A minibinder against a DUF3299 domain-containing protein

Target sequence: MKIKSLLCIFLFVLLSNSSFGQKKITWTNVLDIYAKEFRLAEENPQSALKEDGMSLEDIENTKVKIVGYFLDLDPDGKWFMISKNPFASCFFCGKSGPETILELFGYKNTNKKFKSDDIVEVTGFFNPVYDLEGKVSFGLDKATLKLVKK

Starting binder, 79 residues: MKENLKGLNKKELKEFMERKVDEYMKDSDASPRELFYYFKDIAIRHSGLGDGQVVSPEDANEIFMDVFERVQELFKKRQ

Structure prediction before any mutation:
Amino acid sequence: MKIKSLLCIFLFVLLSNSSFGQKKITWTNVLDIYAKEFRLAEENPQSALKEDGMSLEDIENTKVKIVGYFLDLDPDGKWFMISKNPFASCFFCGKSGPETILELFGYKNTNKKFKSDDIVEVTGFFNPVYDLEGKVSFGLDKATLKLVKK
Amino acid sequence: MKENLKGLNKKELKEFMERKVDEYMKDSDASPRELFYYFKDIAIRHSGLGDGQVVSPEDANEIFMDVFERVQELFKKRQ
């Protein structure tokens, strides 16, 4: 166990720590991002507001964690999302706009491991979704899931 | 583009949305994802978010759940 072996362990720890910077985000953070992007898309860009809270620039294509309700609503098993609100009840509670949904990409629900309304922690890269005909929406790329509560 | 749904009661809104499901399933290539956002937008706009609301948020949730279950069933039958 010489200097080279200790150096490899040290480098491994450093590489693991580079992933340690995952930002845990809340649905309030998603709301703030959506509100800023919605104003930019809908309003005069020169009237863009300087507001407190998280912006898309702060978080785009960065690895994040968020807790929500898993949704498996696609009969073909190709489309999944996480929701602020449970689907079976309260789906439209509060402000239930686009900011209450994140699509999950790169995830496969093998053998129906998770069911709709399971509470999960999702880790993934936060990015806009552009193919909704001018609607602003967001998703998590390379998503991985962990059960928090049924 | 957007249809005027002001003043529809719970039954009328549900019947409208069910008719749209059947229309899209017959005449379009819309995916479950596209239909989800379409019907979610209608439910939000018609439930507790505007003047002249007749359908409560709870009723809109019930309608959306029933309508999207129908979407899921029809897509399964397409298999």
């Amino acid at each position: 166990m010489k200097i080279k072996s200790l150096l490899c362990i040290f480098l491994f720890v450093l590489l693991s720590n580079s992933s340690f910077g995952q930002k845990k985000i809340t649905w309030t953070n998603v709301l703030d991002i959506y509100a800023k992007e919605f104003r930019l898309a809908e309003e005069n860009p020169q009237s863009a507001l300087k507001e407190d809270g998280m912006s898309l620039e702060d978080i785009e294509n960065t690895k994040v964690k968020i807790v929500g309700y898993f949704l498996d609503l696609d009969p073909d098993g190709k489309w999944f999302m996480i929701s602020k609100n449970p689907f079976a009840s309260c789906f439209f509670c509060g402000k239930s706009g686009p900011e209450t949904i994140l699509e999950l990409f790169g995830y496969k629900n093998t053998n129906k491991k998770f069911k709709s309304d399971d509470i999960v922690e999702v880790t993934g890269f936060f990015n806009p979704v552009y193919d909704l005909e001018g609607k602003v929406s967001f998703g998590l790329d390379k998503a991985t899931l962990k059960l928090v509560k049924k | 583009m957007k249809e005027n749904l002001k003043g529809l009661n719970k039954k009328e809104l549900k019947e409208f949305m069910e008719r749209k499901v059947d229309e899209y399933m017959k005449d379009s290539d819309a995916s479950p994802r596209e239909l989800f956002y379409y019907f979610k937008d209608i439910a939000i706009r018609h439930s507790g978010l505007g003047d002249g609301q007749v359908v409560s948020p709870e009723d809109a949730n019930e309608i959306f759940m029933d309508v999207f279950e129908r979407v899921q069933e029809l897509f399964k039958k397409r298999q």

The site on this DUF3299 domain-containing protein is made mostly of loops. One displays Phe87, Phe91 and Phe92, and another carries Leu73, Pro75 and Trp79. Nearby lie Ile101 and the charged Glu103, Asp131 and Lys135. The binder meets this surface with its second and third helices.

All structures here are computed, and every effect on binding comes from calculation, not experiment. Each trial makes swaps in the binder and is compared with the parent, the best design so far.

Trial 1. Swapping Arg33 to Lys and Phe36 to Thr is predicted to impair binding severely. In the parent, Arg33 forms salt bridges with target Glu103 and Asp131, while Phe36 lies against target Leu73, Trp79, Met81 and Phe91. The variant has no reliable pose. Lysine keeps the charge without arginine's broad hydrogen-bonding group, and threonine offers far less nonpolar surface, so either could be responsible.

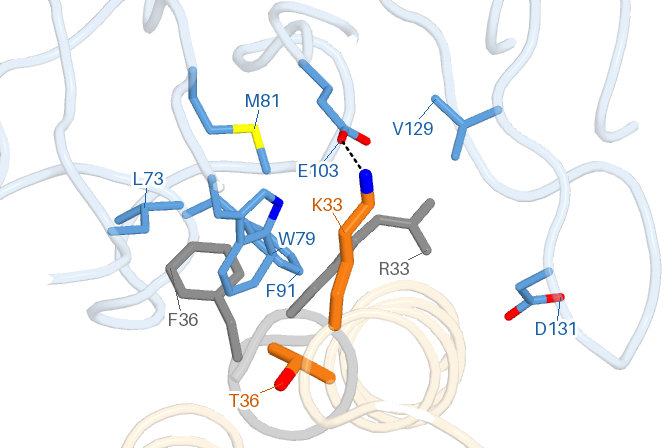
Arg33 to Lys and Phe36 to Thr near target Trp79, Phe91 and Glu103, with old side chains gray, new ones orange and target residues blue. The close-ups each come from a single predicted structure, whose polar contacts are dashed; the discussion ignores those that don't recur across predictions.

Trial 2. With Tyr38 to Phe and Lys40 to Gly, the binder is much less likely to bind, by the model. Tyr38 makes no lasting contact, but Lys40 rests on target Phe91 and Phe92 and hydrogen-bonds to the backbone of Ser96 and Gly97. Glycine removes that side chain and tends to destabilize helices, which may explain why no dependable complex emerges.

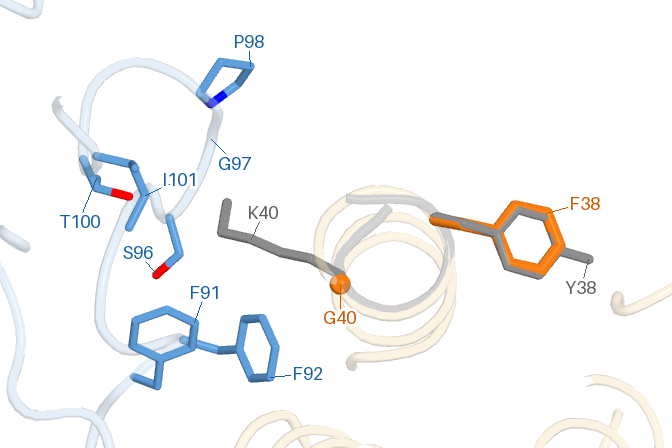
Lys40 to Gly and Tyr38 to Phe, overlaid on the parent's pose, with target Phe91, Phe92 and Gly97.

Trial 3. Asn61 to Asp and Met65 to Thr are expected to reduce affinity sharply. Asn61 hydrogen-bonds to the backbone of target Phe91, and Met65 covers target Phe87 and Ala88. The variant's placement is uncertain. Plausibly, aspartate brings an unpaired charge to the loop, or the short, branched threonine cannot reach it.

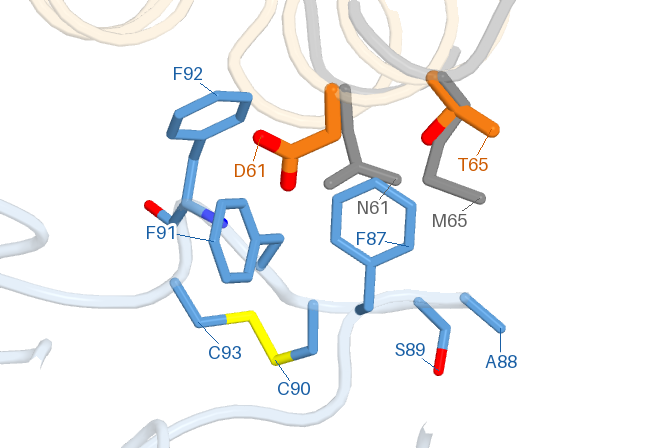
Asn61 to Asp and Met65 to Thr, overlaid on the parent's pose, by target Phe87, Ala88 and Phe91.

Trial 4. Pro32 to Ala with Tyr37 to Phe is predicted to diminish binding greatly. Pro32 only grazes target Asp74, Pro75 and Trp79, while Tyr37 hydrogen-bonds to target Glu103. Phenylalanine lacks the hydroxyl for that bond, and alanine lacks proline's rigidity at the start of the helix. No trustworthy pose shows which loss matters.

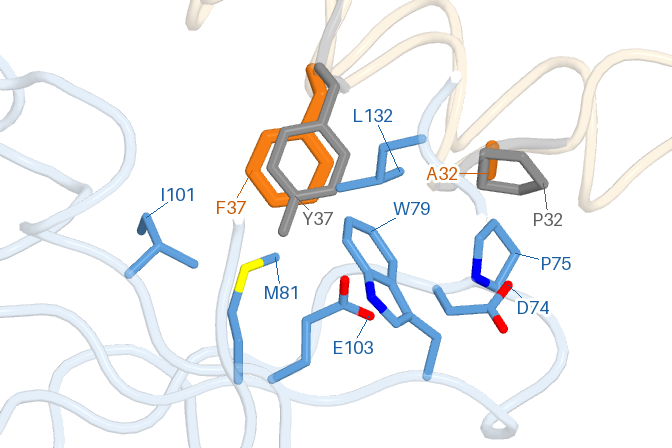
Tyr37 to Phe and Pro32 to Ala, overlaid on the parent's pose, near target Pro75, Trp79 and Glu103.

Trial 5. Tyr37 to Phe with Lys40 to Phe is predicted to improve binding, and this variant becomes the parent. Phe40 gives up lysine's backbone hydrogen bonds but lies against target Phe91, Phe92, Gly97 and Ile101, a patch that seems suited to an aromatic ring. Phe37 still touches target Glu103 without hydrogen-bonding, so that bond is dispensable in this setting. The binder's Phe36 also reaches target Ile101, although its Asp41 loses a salt bridge to target Lys135.

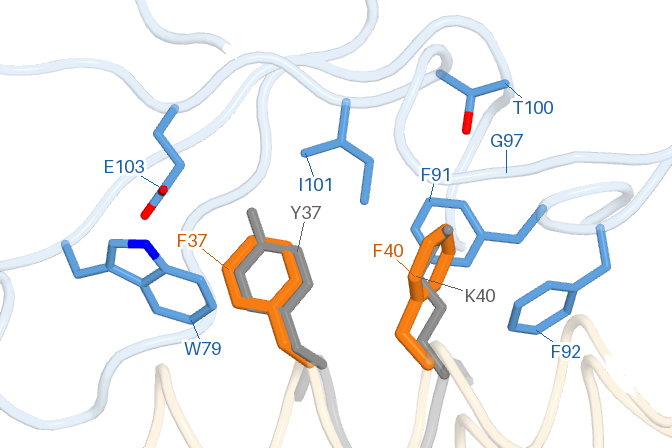
Lys40 to Phe and Tyr37 to Phe among target Phe91, Phe92, Ile101 and Glu103.

Trial 6. Arg45 to Ile and Met65 to Gln are expected to enhance affinity, and both are carried forward. Gln65 keeps methionine's contact with target Phe87 and Ala88 and adds hydrogen bonds to their backbone. Neither residue at position 45 touches the target steadily. Removing its positive charge may nevertheless help the binder's Asp41, which regains its salt bridge to target Lys135.

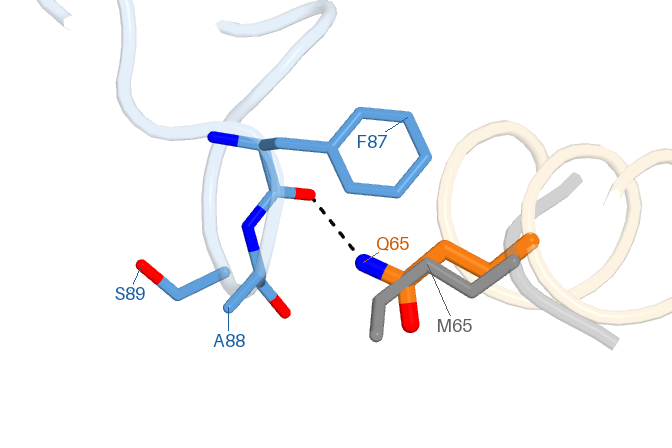
Met65 to Gln beside target Phe87, Ala88 and Ser89.

Trial 7. Pro32 to Ile and Ile44 to Ser leave predicted binding about the same, and the parent stays. Ile32 adds target Asp74 to proline's contact with target Pro75. Ser44 still touches target Phe92 but loses Gly97 and Pro98. The effects may cancel, or both may be small.

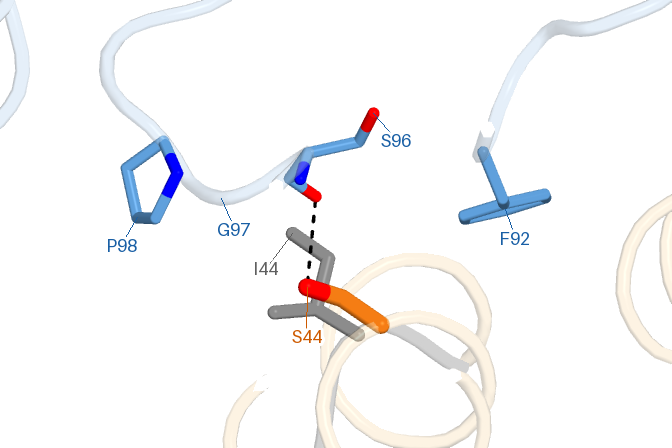
Ile44 to Ser near target Phe92, Gly97 and Pro98.

Trial 8. Asn61 to Ser and Phe68 to Met make the binder more likely to bind, by the model, giving a new parent. Asn61 has been hydrogen-bonding to the backbone of target Ala88; Ser61 instead bonds to that of Phe91 and Phe92 and nestles against Cys90. Met68 exchanges the ring's contact with target Leu73 for one with Phe87. The binder's Glu58 also reaches target Cys90, suggesting that the smaller side chains let this helix fit the loop better.

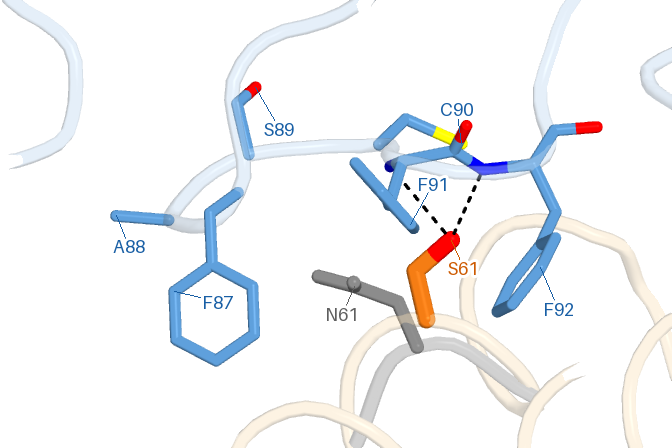
Asn61 to Ser beside target Cys90, Phe91 and Phe92.

Trial 9. A large drop in affinity is expected from Ile44 to Leu with Ser47 to Thr. Ile44 sits against target Phe92 and Gly97, and Ser47 just brushes that phenylalanine. The variant cannot be placed with confidence. Altered branching or threonine's extra methyl might crowd the target's ring, but the contacts do not establish this.

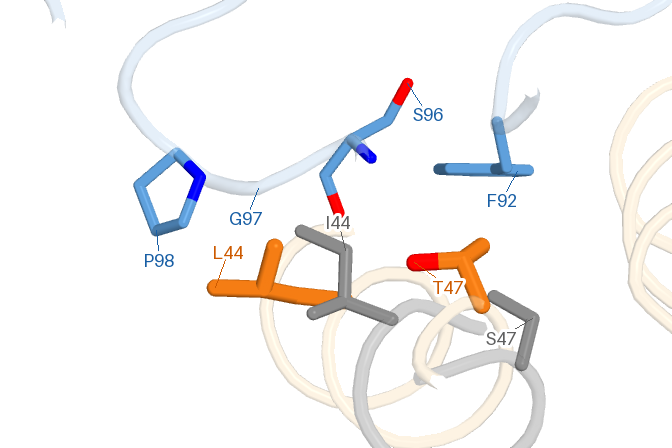
Ile44 to Leu and Ser47 to Thr, overlaid on the parent's pose, near target Phe92 and Gly97.

Trial 10. Predicted binding is essentially unchanged by Pro32 to Ile and Leu74 to Glu, so neither is kept. Isoleucine touches target Asp74 as proline does. The binder's position 74 has no persistent contact before or after, which probably explains why it tolerates a charge.

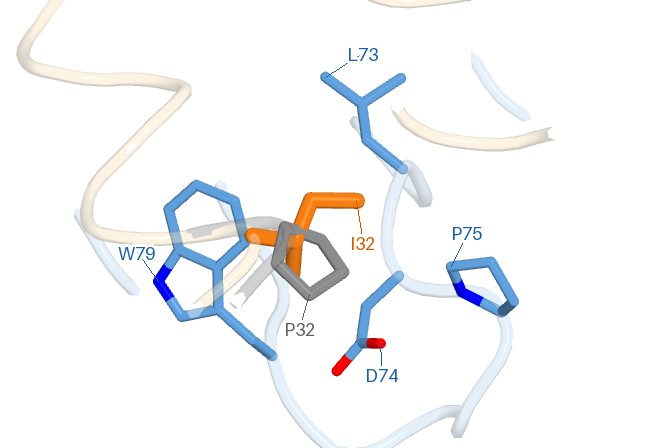
Pro32 to Ile near target Asp74, Pro75 and Trp79.

Trial 11. Ala30 to Ile with Pro32 to Ile has little effect on expected affinity, and the parent is retained. Position 30, in a binder loop, stays clear of the target. Ile32 reaches target Trp79 as well as Asp74, while the binder's Phe40 loses target Gly97. Extra contact at this edge brings no evident net gain.

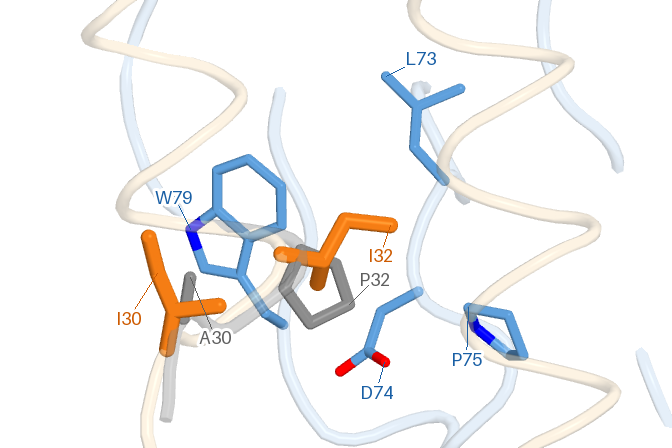
Pro32 to Ile and Ala30 to Ile, with target Asp74, Pro75 and Trp79.

Trial 12. Ile44 to Ser and Ser61 to Asn are predicted to impair binding. Ser44 gains hydrogen bonds to target Ser96 but loses Gly97. Asn61 bonds to the backbone of target Ala88 and Phe91, giving up the bond to Phe92 and the contact with Cys90. The binder's Glu58 and Met68 also lose their contacts with that loop. Since Ser44 was tolerated in trial 7, the bulkier asparagine is the likelier cause, though that trial had a different parent and partner swap.

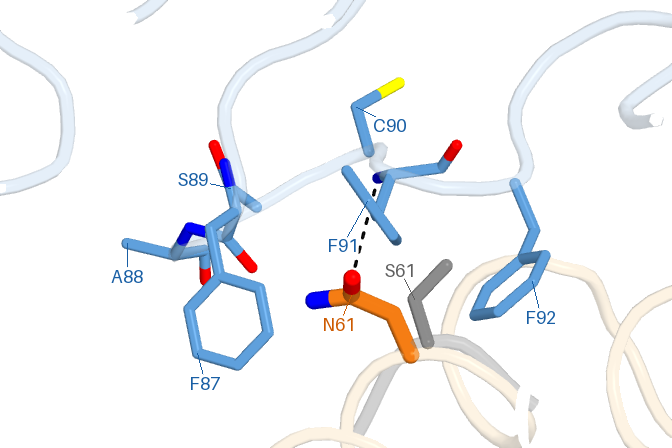
Ser61 to Asn beside target Ala88, Cys90, Phe91 and Phe92.

Trial 13. The model finds binding far less likely after Phe36 to Trp and Phe37 to Ile. Phe36 is surrounded by target Leu73, Trp79, Met81, Phe91 and Ile101, and Phe37 spans target Ile101, Glu103 and Leu132. No credible pose results. Tryptophan may overfill the first space, while isoleucine may cover the second surface poorly.

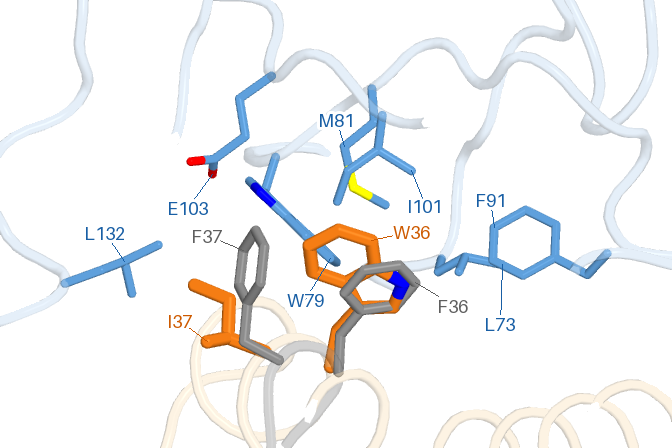
Phe36 to Trp and Phe37 to Ile, overlaid on the parent's pose, among target Trp79, Met81, Ile101 and Leu132.

Trial 14. Phe40 to Asn with Gln72 to Lys is expected to reduce affinity. Where Phe40 touches target Phe91, Phe92, Gly97, Pro98 and Ile101, asparagine retains only Phe92. Lys72 keeps glutamine's contacts with target Leu73 and Pro75, so the lost ring is the more probable explanation.

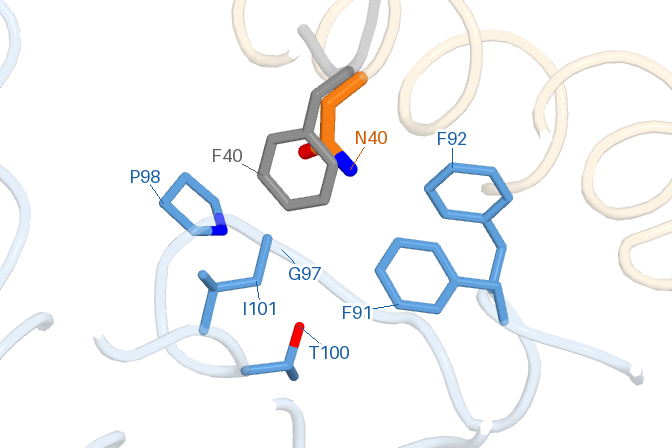
Phe40 to Asn near target Phe91, Phe92, Pro98 and Ile101.

Trial 15. Phe40 to Gly and Ser61 to Asn are predicted to diminish binding. Gly40 scarcely meets target Phe92, leaving the ring's patch vacant. Asn61 keeps the hydrogen bond to the backbone of target Phe91 but not the one to Phe92. The binder's Phe36 also loses target Ile101, so the disturbance appears to spread to neighbours.

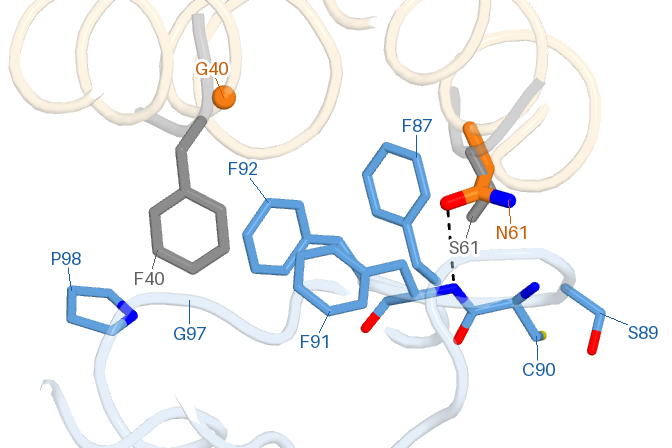
Ser61 to Asn and Phe40 to Gly near target Cys90, Phe91, Phe92 and Gly97.

Trial 16. Arg33 to Glu with Phe40 to Thr is predicted to impair binding greatly. Arg33 pairs with target Glu103 and Asp131, which would be expected to repel glutamate, and threonine is too small to cover Phe40's patch. The model finds no reliable arrangement, and the two effects cannot be separated.

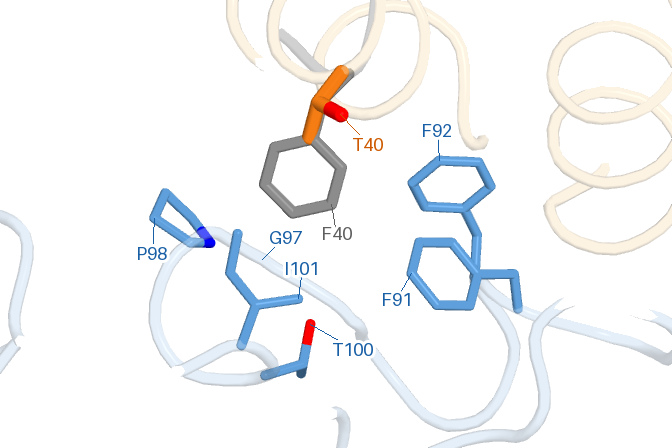
Phe40 to Thr, overlaid on the parent's pose, near target Phe91, Phe92 and Ile101.

Trial 17. Expected affinity falls steeply with Phe40 to Gly and Gln65 to Met. Both Phe40's ring and the amide of Gln65, beside target Phe87 and Ala88, are removed, and the pose becomes uncertain. The fall exceeds that of trial 15, which also has Gly40, hinting that glutamine helps hold the loop, although the partner swaps differ.

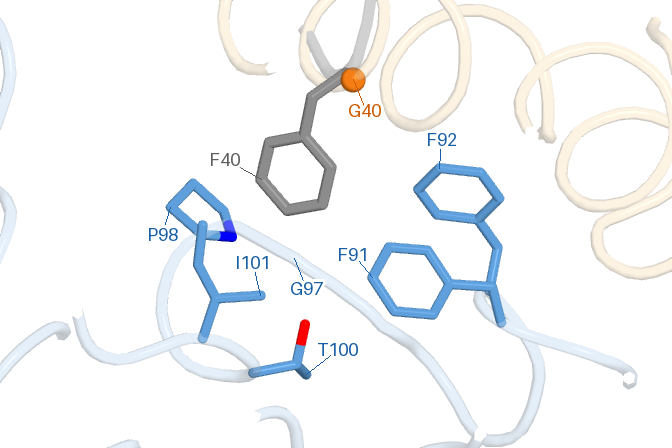
Phe40 to Gly, overlaid on the parent's pose, near target Phe91, Phe92, Gly97 and Ile101.

The best design is that of trial 8, carrying Tyr37 to Phe, Lys40 to Phe, Arg45 to Ile, Asn61 to Ser, Met65 to Gln and Phe68 to Met. It is predicted to bind far better than the start, with a confidently modelled interface.

Final binder: MKENLKGLNKKELKEFMERKVDEYMKDSDASPRELFFYFFDIAIIHSGLGDGQVVSPEDASEIFQDVMERVQELFKKRQ

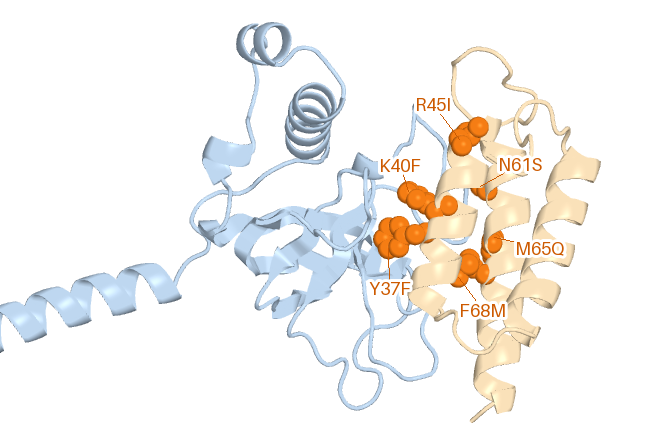
The final complex, with the target pale blue, the binder pale orange and side chains that differ from the start as orange spheres.

The predictions favor phenylalanines at binder positions 36, 37 and 40, covering the target surface from Trp79 across Ile101 to Phe92, with Arg33 facing target Glu103 and Asp131, and Asp41 facing target Lys135. Along the target loop from Phe87 to Phe92, they favor a small hydroxyl at binder position 61, glutamine at 65, and nonpolar Phe64 and Met68. Binder positions 30 and 74 appear permissive, and 32 accepts isoleucine.

The predictions disfavor small residues at binder position 40, aspartate or asparagine at 61, and replacing Arg33. They also suggest caution in resizing Phe36 and Phe37 or crowding positions 44 and 47. Because every swap came with a partner, these preferences are inferences, firmest where several trials agree, as at position 40.